User: My target is a BrnT family toxin: MEFEWDPAKDALNIEKHGIAFEDAEDVFADPERLAEDSTKPEFGEERRRAIGRLGPNVVTVVFTDRNGRRRIISARRADKHERARYDERSETPT

My starting design is an 86-residue minibinder: MTKEEVLKAIDFFIKFAKENNIDDRVITFLTRVKKLLVEKKDDSLRYAYAYLTGAYYLMRKSGISEENLKILEEIAEYLKEKKKSQ

In silico complex, binder last:
Amino acid sequence: MEFEWDPAKDALNIEKHGIAFEDAEDVFADPERLAEDSTKPEFGEERRRAIGRLGPNVVTVVFTDRNGRRRIISARRADKHERARYDERSETPT
Amino acid sequence: MTKEEVLKAIDFFIKFAKENNIDDRVITFLTRVKKLLVEKKDDSLRYAYAYLTGAYYLMRKSGISEENLKILEEIAEYLKEKKKSQ
């Protein structure tokens, strides 16, 4: 998978959230990640969300796919509801 | 480039961005690069490279000279090479 992004948004994401888009790529390597389709065609591109691990954290990445490339739009720590959904889906009840 | 040359060039571009009313984010990002180079904390060079690249992108969109863009590219290469050697 080839990744791309707007470099100014990457810098802003570090400033706001402490997450570089380069590091956020790890979410897509998480086999237990949650994929959520959040289609908003009003802006011409479908935006999707992935919730997955980045090191010790669970992170939500907003992205779009076009022409075989994955464009990262934003990355932030998952909120409590997103984290709970990730933990529930990634665990097998005993 | 040397670290001293890089810091001097960053100061030049901060002043340039102020004088030409370029996107305020350029000033923020370049100020961050300068601070991270001086402080030399762990992982600081990865963030400095990202901030520099963001500033470069915004400067390119504002249509600054190719000569100035090349200097910014040299700064980016300096940060990229320092990042790799850590």
């Amino acid at each position: 998978m080839e990744f791309e992004w707007d470099p100014a948004k990457d810098a802003l994401n570090i400033e706001k959230h402490g997450i570089a888009f380069e590091d956020a790529e790890d979410v897509f390597a998480d086999p237990e990640r949650l994929a959520e389709d959040s289609t908003k065609p009003e802006f011409g591109e479908e935006r999707r969300r992935a919730i997955g691990r980045l090191g010790p954290n669970v992170v939500t990445v907003v992205f779009t796919d076009r022409n075989g490339r994955r464009r990262i739009i934003s990355a932030r720590r998952a909120d409590k509801h997103e984290r709970a959904r990730y933990d529930e889906r990634s665990e097998t009840p005993t | 480039m040397t670290k001293e040359e890089v810091l001097k060039a960053i100061d030049f571009f901060i002043k340039f961005a102020k004088e030409n009313n370029i996107d305020d984010r350029v000033i923020t990002f370049l100020t961050r690069v300068k601070k991270l180079l001086v402080e030399k904390k762990d992982d600081s060079l990865r963030y400095a490279y990202a901030y520099l690249t963001g500033a470069y992108y915004l400067m390119r969109k504002s249509g600054i000279s190719e000569e100035n863009l090349k200097i910014l590219e040299e700064i980016a290469e300096y940060l990229k090479e320092k990042k790799k050697s850590q």

Where do they meet?

Model: The site is a mostly helical stretch of the target. Its P7, A8, A11, L12 and I14 form a nonpolar patch, bordered by the acidic D6, D10, E15, E22 and D23. The binder faces it with helices 2 and 3. All structures and binding changes here are computed predictions, not laboratory measurements.

User: Binder L58, in helix 3, rests against target A8. Is the L58E variant a weaker or stronger partner?

Model: Far weaker, by prediction. No reliable bound arrangement emerges, so there are no new contacts to read. A charged carboxylate is probably a poor substitute for leucine against alanine's methyl group.

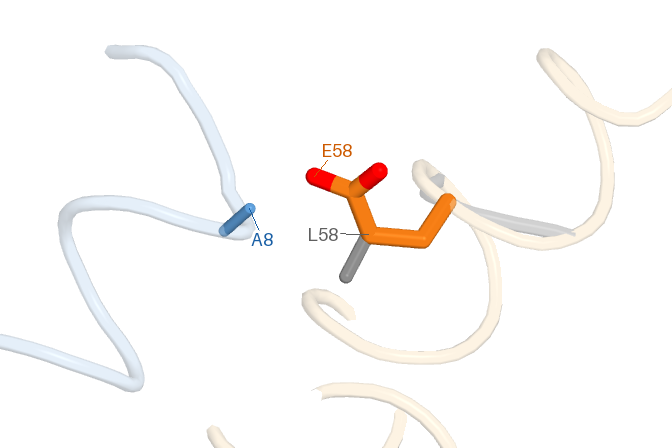
L58E beside target A8, with the old side chain in gray, the new one in orange and the target in blue. Only one of the repeated predictions is pictured each time, with dashes for its possible hydrogen bonds; only those that persist from model to model count as bonds in the text.

User: Binder G54, in helix 3, grazes target P7, A8 and A11. True or false: G54P would outperform the starting design.

Model: False, it is predicted to do much worse, and its placement on the target is uncertain. Proline lacks the backbone NH that a helix uses for hydrogen bonding, and it adds bulk where the chains come close. Either could be responsible.

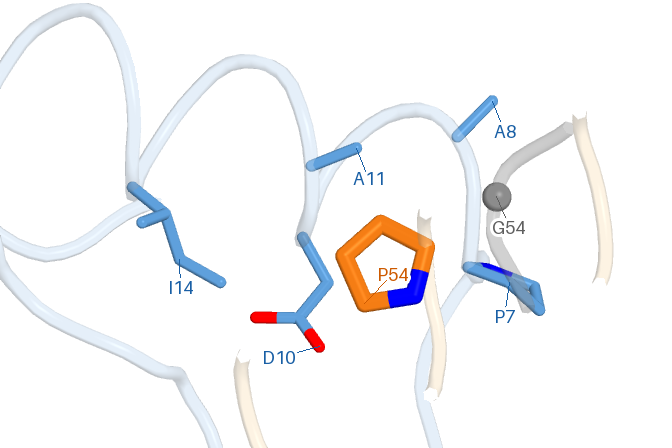
G54P with target P7, A8, D10, A11 and I14.

User: Binder Y47, also in helix 3, lies against target I14. Is Y47P predicted to bind more strongly?

Model: No, it is predicted to bind far more weakly, with no dependable docking. Proline may distort the helix, so this does not show that tyrosine itself is needed.

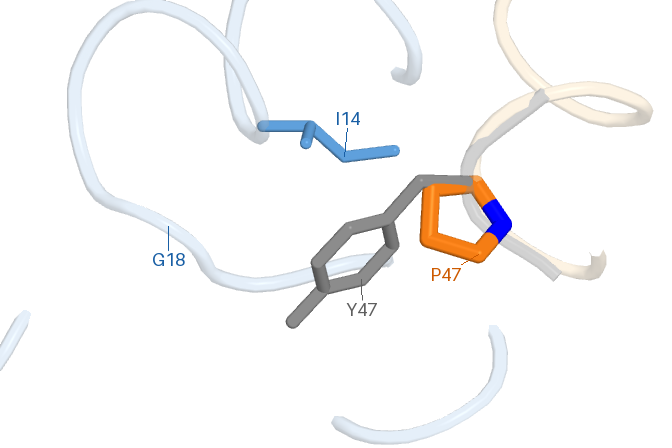
Y47P with target I14 and G18.

User: Binder Y51, in helix 3, covers target A11 and I14 and hydrogen-bonds to target E15. If the design acquires Y51V, which way would binding move?

Model: Sharply downward, the prediction says, leaving no well-defined complex. Valine is probably too short to cover that surface, and its branched shape suits helices poorly.

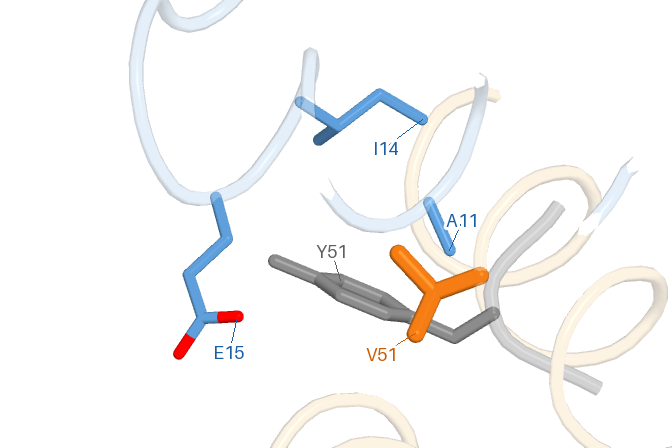
Y51V with target A11, I14 and E15.

User: Binder R46, in helix 3, leans on target D23 and forms a salt bridge with it. What verdict would you give R46Q?

Model: Unfavourable; modelled binding drops steeply, and the binder cannot be placed with confidence. Glutamine can hydrogen-bond but is neutral, which suggests that this acidic edge needs a positive partner.

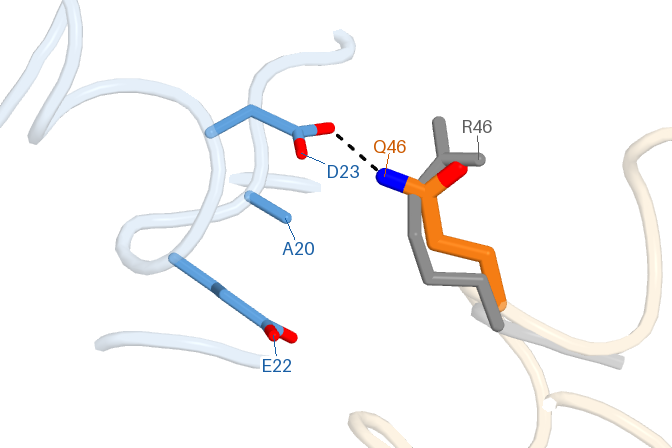
R46Q with target A20, E22 and D23.

User: Binder F29, in helix 2, sits on target A11 and L12. I need something at least as good as the start. Does F29Q clear that bar?

Model: No, its predicted binding falls far short, with no trustworthy pose. A polar amide is unlikely to replace a ring's packing against two nonpolar side chains. The starting sequence remains the working design.

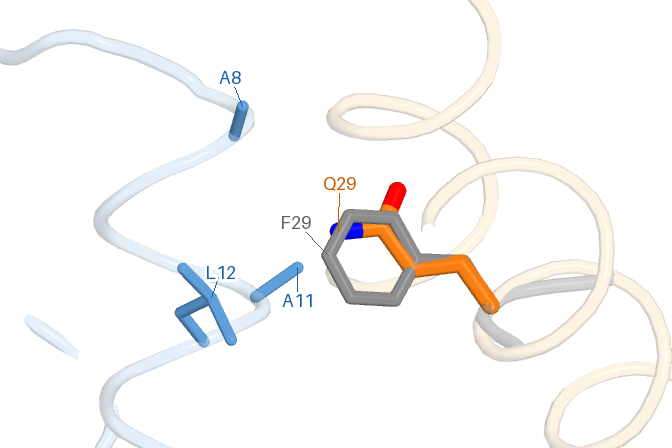
F29Q with target A8, A11 and L12.

User: Binder R25, in helix 2, only brushes target A8. Does R25I make a weaker or stronger partner?

Model: Stronger, as modelled. Isoleucine settles against target L12, plausibly extending the nonpolar contact made by binder F29. R25I joins the working design.

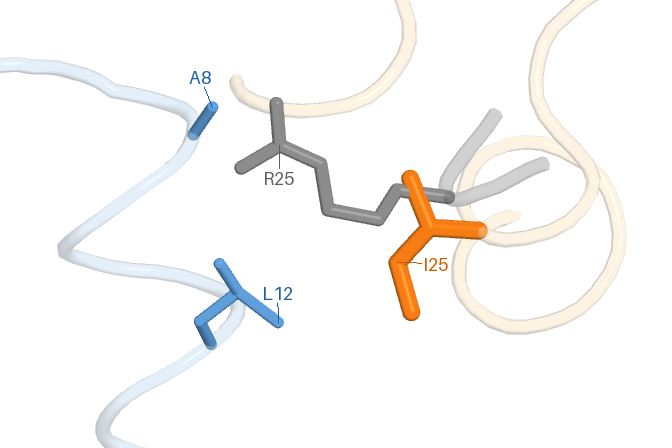
R25I with target A8 and L12.

User: In helix 2, binder T28 skims target E15, and F29 covers target A11 and L12. In helix 3, Y51 contacts target A11, I14 and E15, hydrogen-bonding to the last, and T53 just reaches target P7. True or false: T28R/F29M/Y51W/T53W would beat the working design.

Model: False, it is expected to bind much more weakly, and no convincing complex forms. Two tryptophans might crowd the interface, but no single edit can be blamed. None is kept.

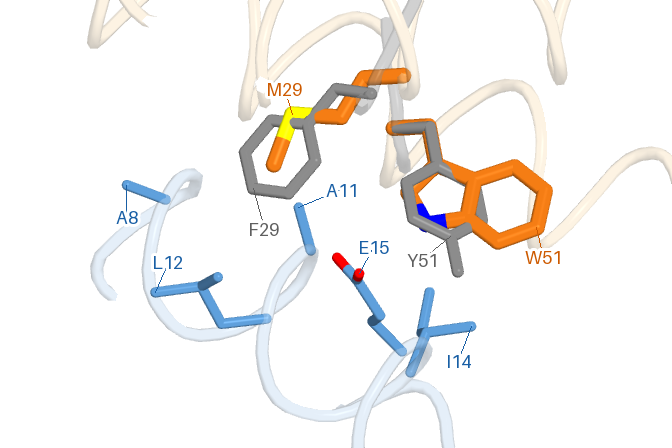
Y51W and F29M with target A8, A11, L12, I14 and E15.

User: Binder Y57, in helix 3, rests on target P7. Is Y57K predicted to bind more strongly?

Model: No, predicted binding is comparable. Lysine exchanges that packing for a salt bridge with target D6, apparently an even trade. The working design keeps Y57.

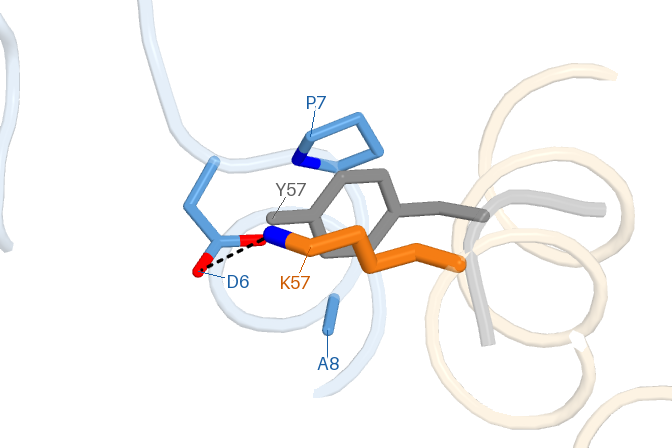
Y57K with target D6, P7 and A8.

User: Binder Y51 lies across target A11, I14 and E15, hydrogen-bonding to both the side chain and backbone of that glutamate. Where would Y51F move binding?

Model: Upward, by prediction. Phenylalanine covers the same three residues without the hydrogen bonds. Elsewhere, binder R46 gains a salt bridge to target E22 and loses its packing on target D23, while binder K83 loses its bridge to target E22. Taken with the valine result, this suggests that the ring is the useful part and the hydroxyl is dispensable. Y51F is carried forward.

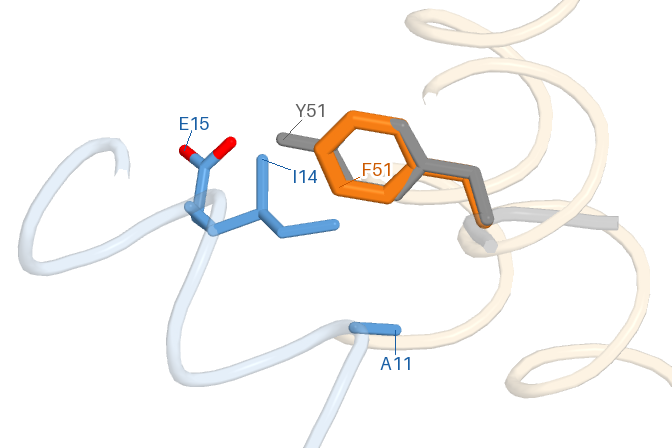
Y51F with target A11, I14 and E15.

User: Along binder helix 3, A50 lightly touches target P7, D10, A11 and I14, and F51 covers target A11, I14 and E15. Binder T53 meets target P7, and Y57 meets target D6, P7 and A8. What is your verdict on A50R/F51Y/T53F/Y57F?

Model: Unfavourable; computed binding falls a long way. Binder R50 reaches target I14 and bridges to target E22, Y51 regains its hydrogen bonds, and both new phenylalanines contact target P7. However, binder I25 loses its packing on target L12, T28 its packing on target E15, and R46 its bridge to target E22. The added bulk may shift the binder at the expense of existing contacts. The working design is unchanged.

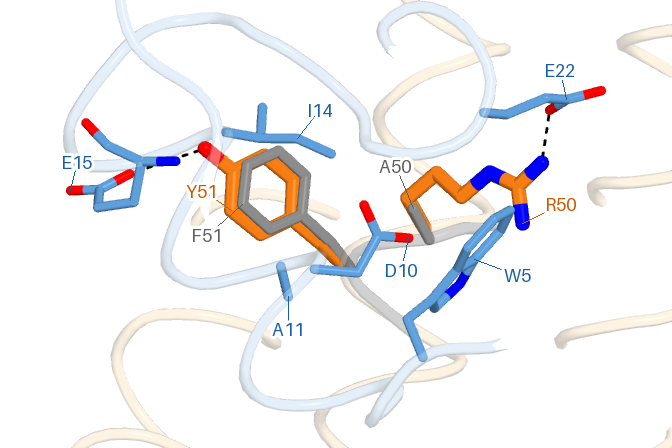
F51Y and A50R with target W5, D10, A11, I14, E15 and E22.

User: Binder K40 sits in a loop with no steady target contact. Does K40N at least match the working design?

Model: Yes, and it is predicted to surpass it. Asparagine makes no lasting contact either, so the contacts do not explain the gain. K40N is kept.

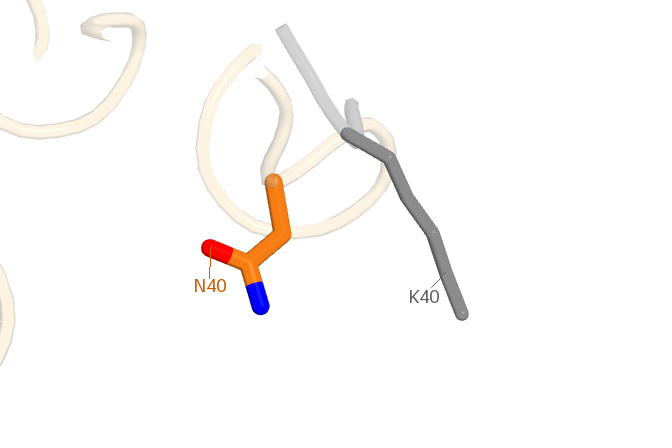
K40N, with no target residue close enough to draw.

User: Binder F12, in helix 1, also has no regular contact with the target. Is F12Y a weaker or stronger partner?

Model: Neither, as modelled. Tyrosine likewise stays out of the interface, so its hydroxyl seems to add nothing. F12 stays.

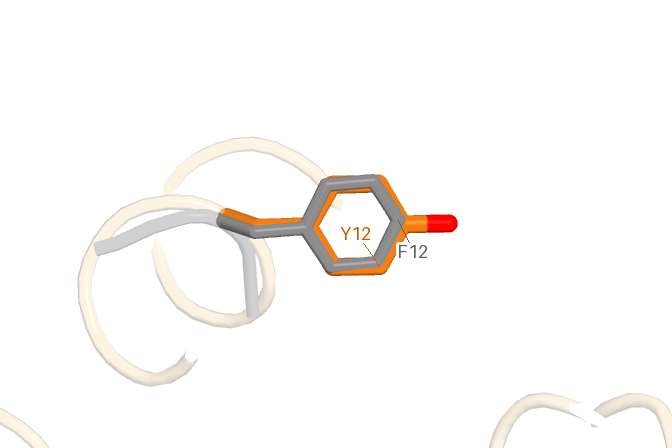
F12Y, with no target residue near enough to show.

User: Binder I25 touches target L12, and F29 touches target A11 and L12. Binder Y47 lies on target I14 and A20 and hydrogen-bonds to target D23, while Y57 meets target D6 and P7. True or false: I25L/F29M/Y47F/Y57E would outperform the working design.

Model: False, predicted binding is far weaker. Binder L25 keeps target L12, but M29 holds only target A11 and F47 only target I14. Binder E57 touches target A8 and brings a negative charge near target D6. Binder K61 gains a bridge to that aspartate, while T53 slips off target P7. Thinner packing and charge repulsion could both contribute. These edits are dropped.

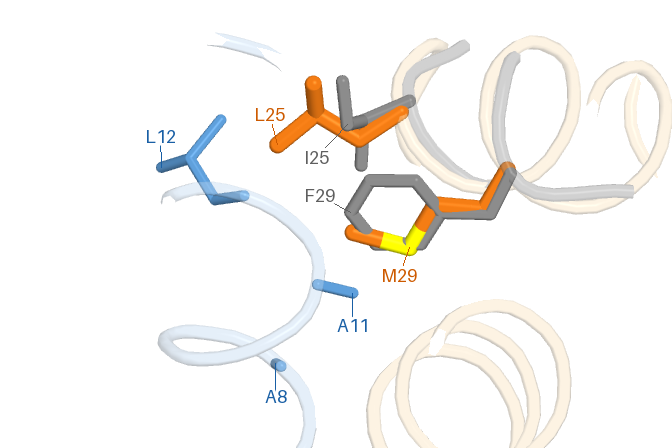
F29M and I25L with target A8, A11 and L12.

User: Binder T28 rests on target E15, and R46 bridges target E22 and D23. Binder F51 covers target A11, I14 and E15, and G54 grazes target P7, A8 and A11. Is T28R/R46K/F51Y/G54A predicted to bind more strongly?

Model: No, it is predicted to bind much more weakly. Binder R28 bridges to target E15, and A54 meets target P7. Binder K46 touches target A20 and D23 but bridges only to the latter, and Y51 covers just target A11 and I14. Binder R32 gains packing on target E15 and K83 a bridge to target E22, yet I25 and L58 lose their hold on target L12 and A8. The new charge pairs may not repay the lost nonpolar packing, though the edits cannot be judged separately. None is adopted.

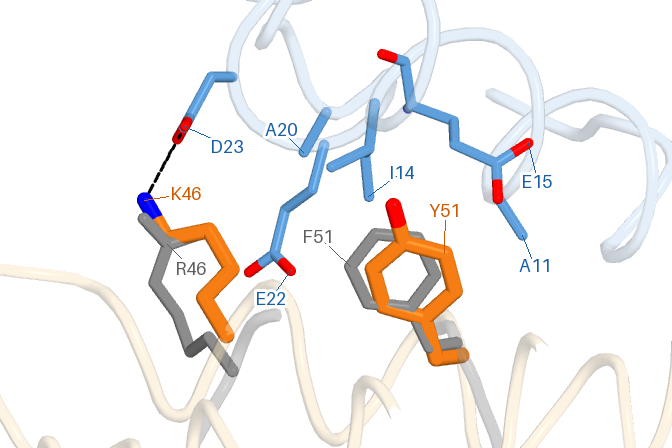
F51Y and R46K with target A11, I14, E15, A20, E22 and D23.

User: Binder I25 sits against target L12. If the working design acquires I25N, which way does binding go?

Model: Downward, in the prediction. Asparagine hardly reaches target L12, and binder R46 loses its bridge to target E22. A small polar side chain probably makes a poorer neighbour for leucine. The working design keeps I25.

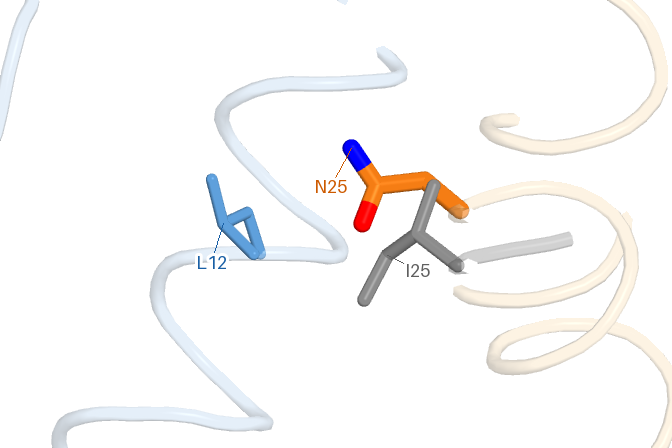
I25N with target L12.

User: Binder K15, in helix 1, has no steady target contact, and I25 touches target L12. Binder Y47 contacts target I14, A20 and D23, and Y57 rests on target D6 and P7. What verdict would you give K15E/I25N/Y47L/Y57A?

Model: Favourable; predicted binding goes up. The binder's new E15 makes no steady contact, and the other three touch only lightly: N25 on target L12, L47 on target I14 and A20, and A57 on target P7 and A8. Binder T53 also loses its packing on target P7. These sparser contacts do not explain the gain, and no one edit can take the credit. All four are carried forward, even though I25N alone is unfavourable.

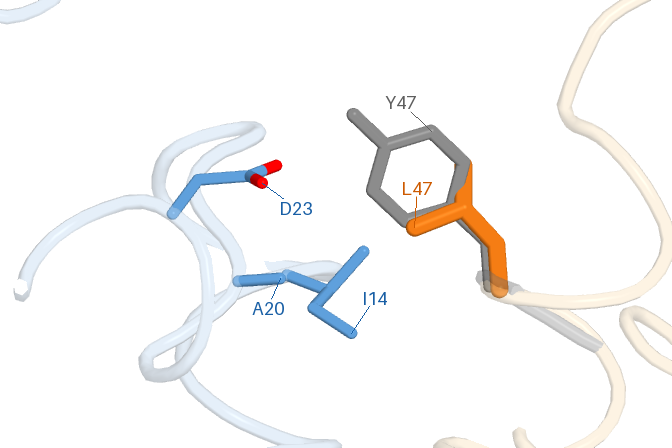
Y47L with target I14, A20 and D23.

User: Which design is best overall?

Model: The one carrying K15E/R25N/K40N/Y47L/Y51F/Y57A relative to the start. It is predicted to bind far better than the starting design, with a confidently modelled interface: MTKEEVLKAIDFFIEFAKENNIDDNVITFLTRVKKLLVENKDDSLRLAYAFLTGAYALMRKSGISEENLKILEEIAEYLKEKKKSQ

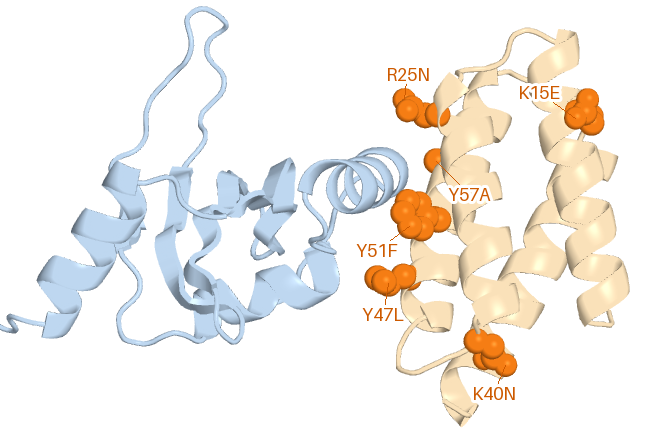
The whole final complex, with the target in pale blue, the binder in pale orange and side chains that differ from the start as orange spheres.

User: What does this target want from a binder?

Model: The predictions favour a nonpolar centre with positive charges at its edge. Binder F29 covers target A11 and L12, F51 covers target A11, I14 and E15, and L58 rests on target A8. At binder position 51, phenylalanine does better than tyrosine, and valine does far worse. At the edge, binder T28 touches target E15, R32 forms a salt bridge with it, and R46 bridges target E22 and D23, although R32 is never varied.

Other binder positions look more forgiving. Position 57 accepts lysine, and the best design has alanine there and leucine at 47. Isoleucine is favoured at 25 in single edits but is not essential.

The predictions argue against proline in helix 3, polar replacements for binder F29 or L58, and removing the charge of R46. Variants that add bulk at several interface positions also fare poorly, even when they gain salt bridges, so preserving the central packing looks more useful than adding contacts.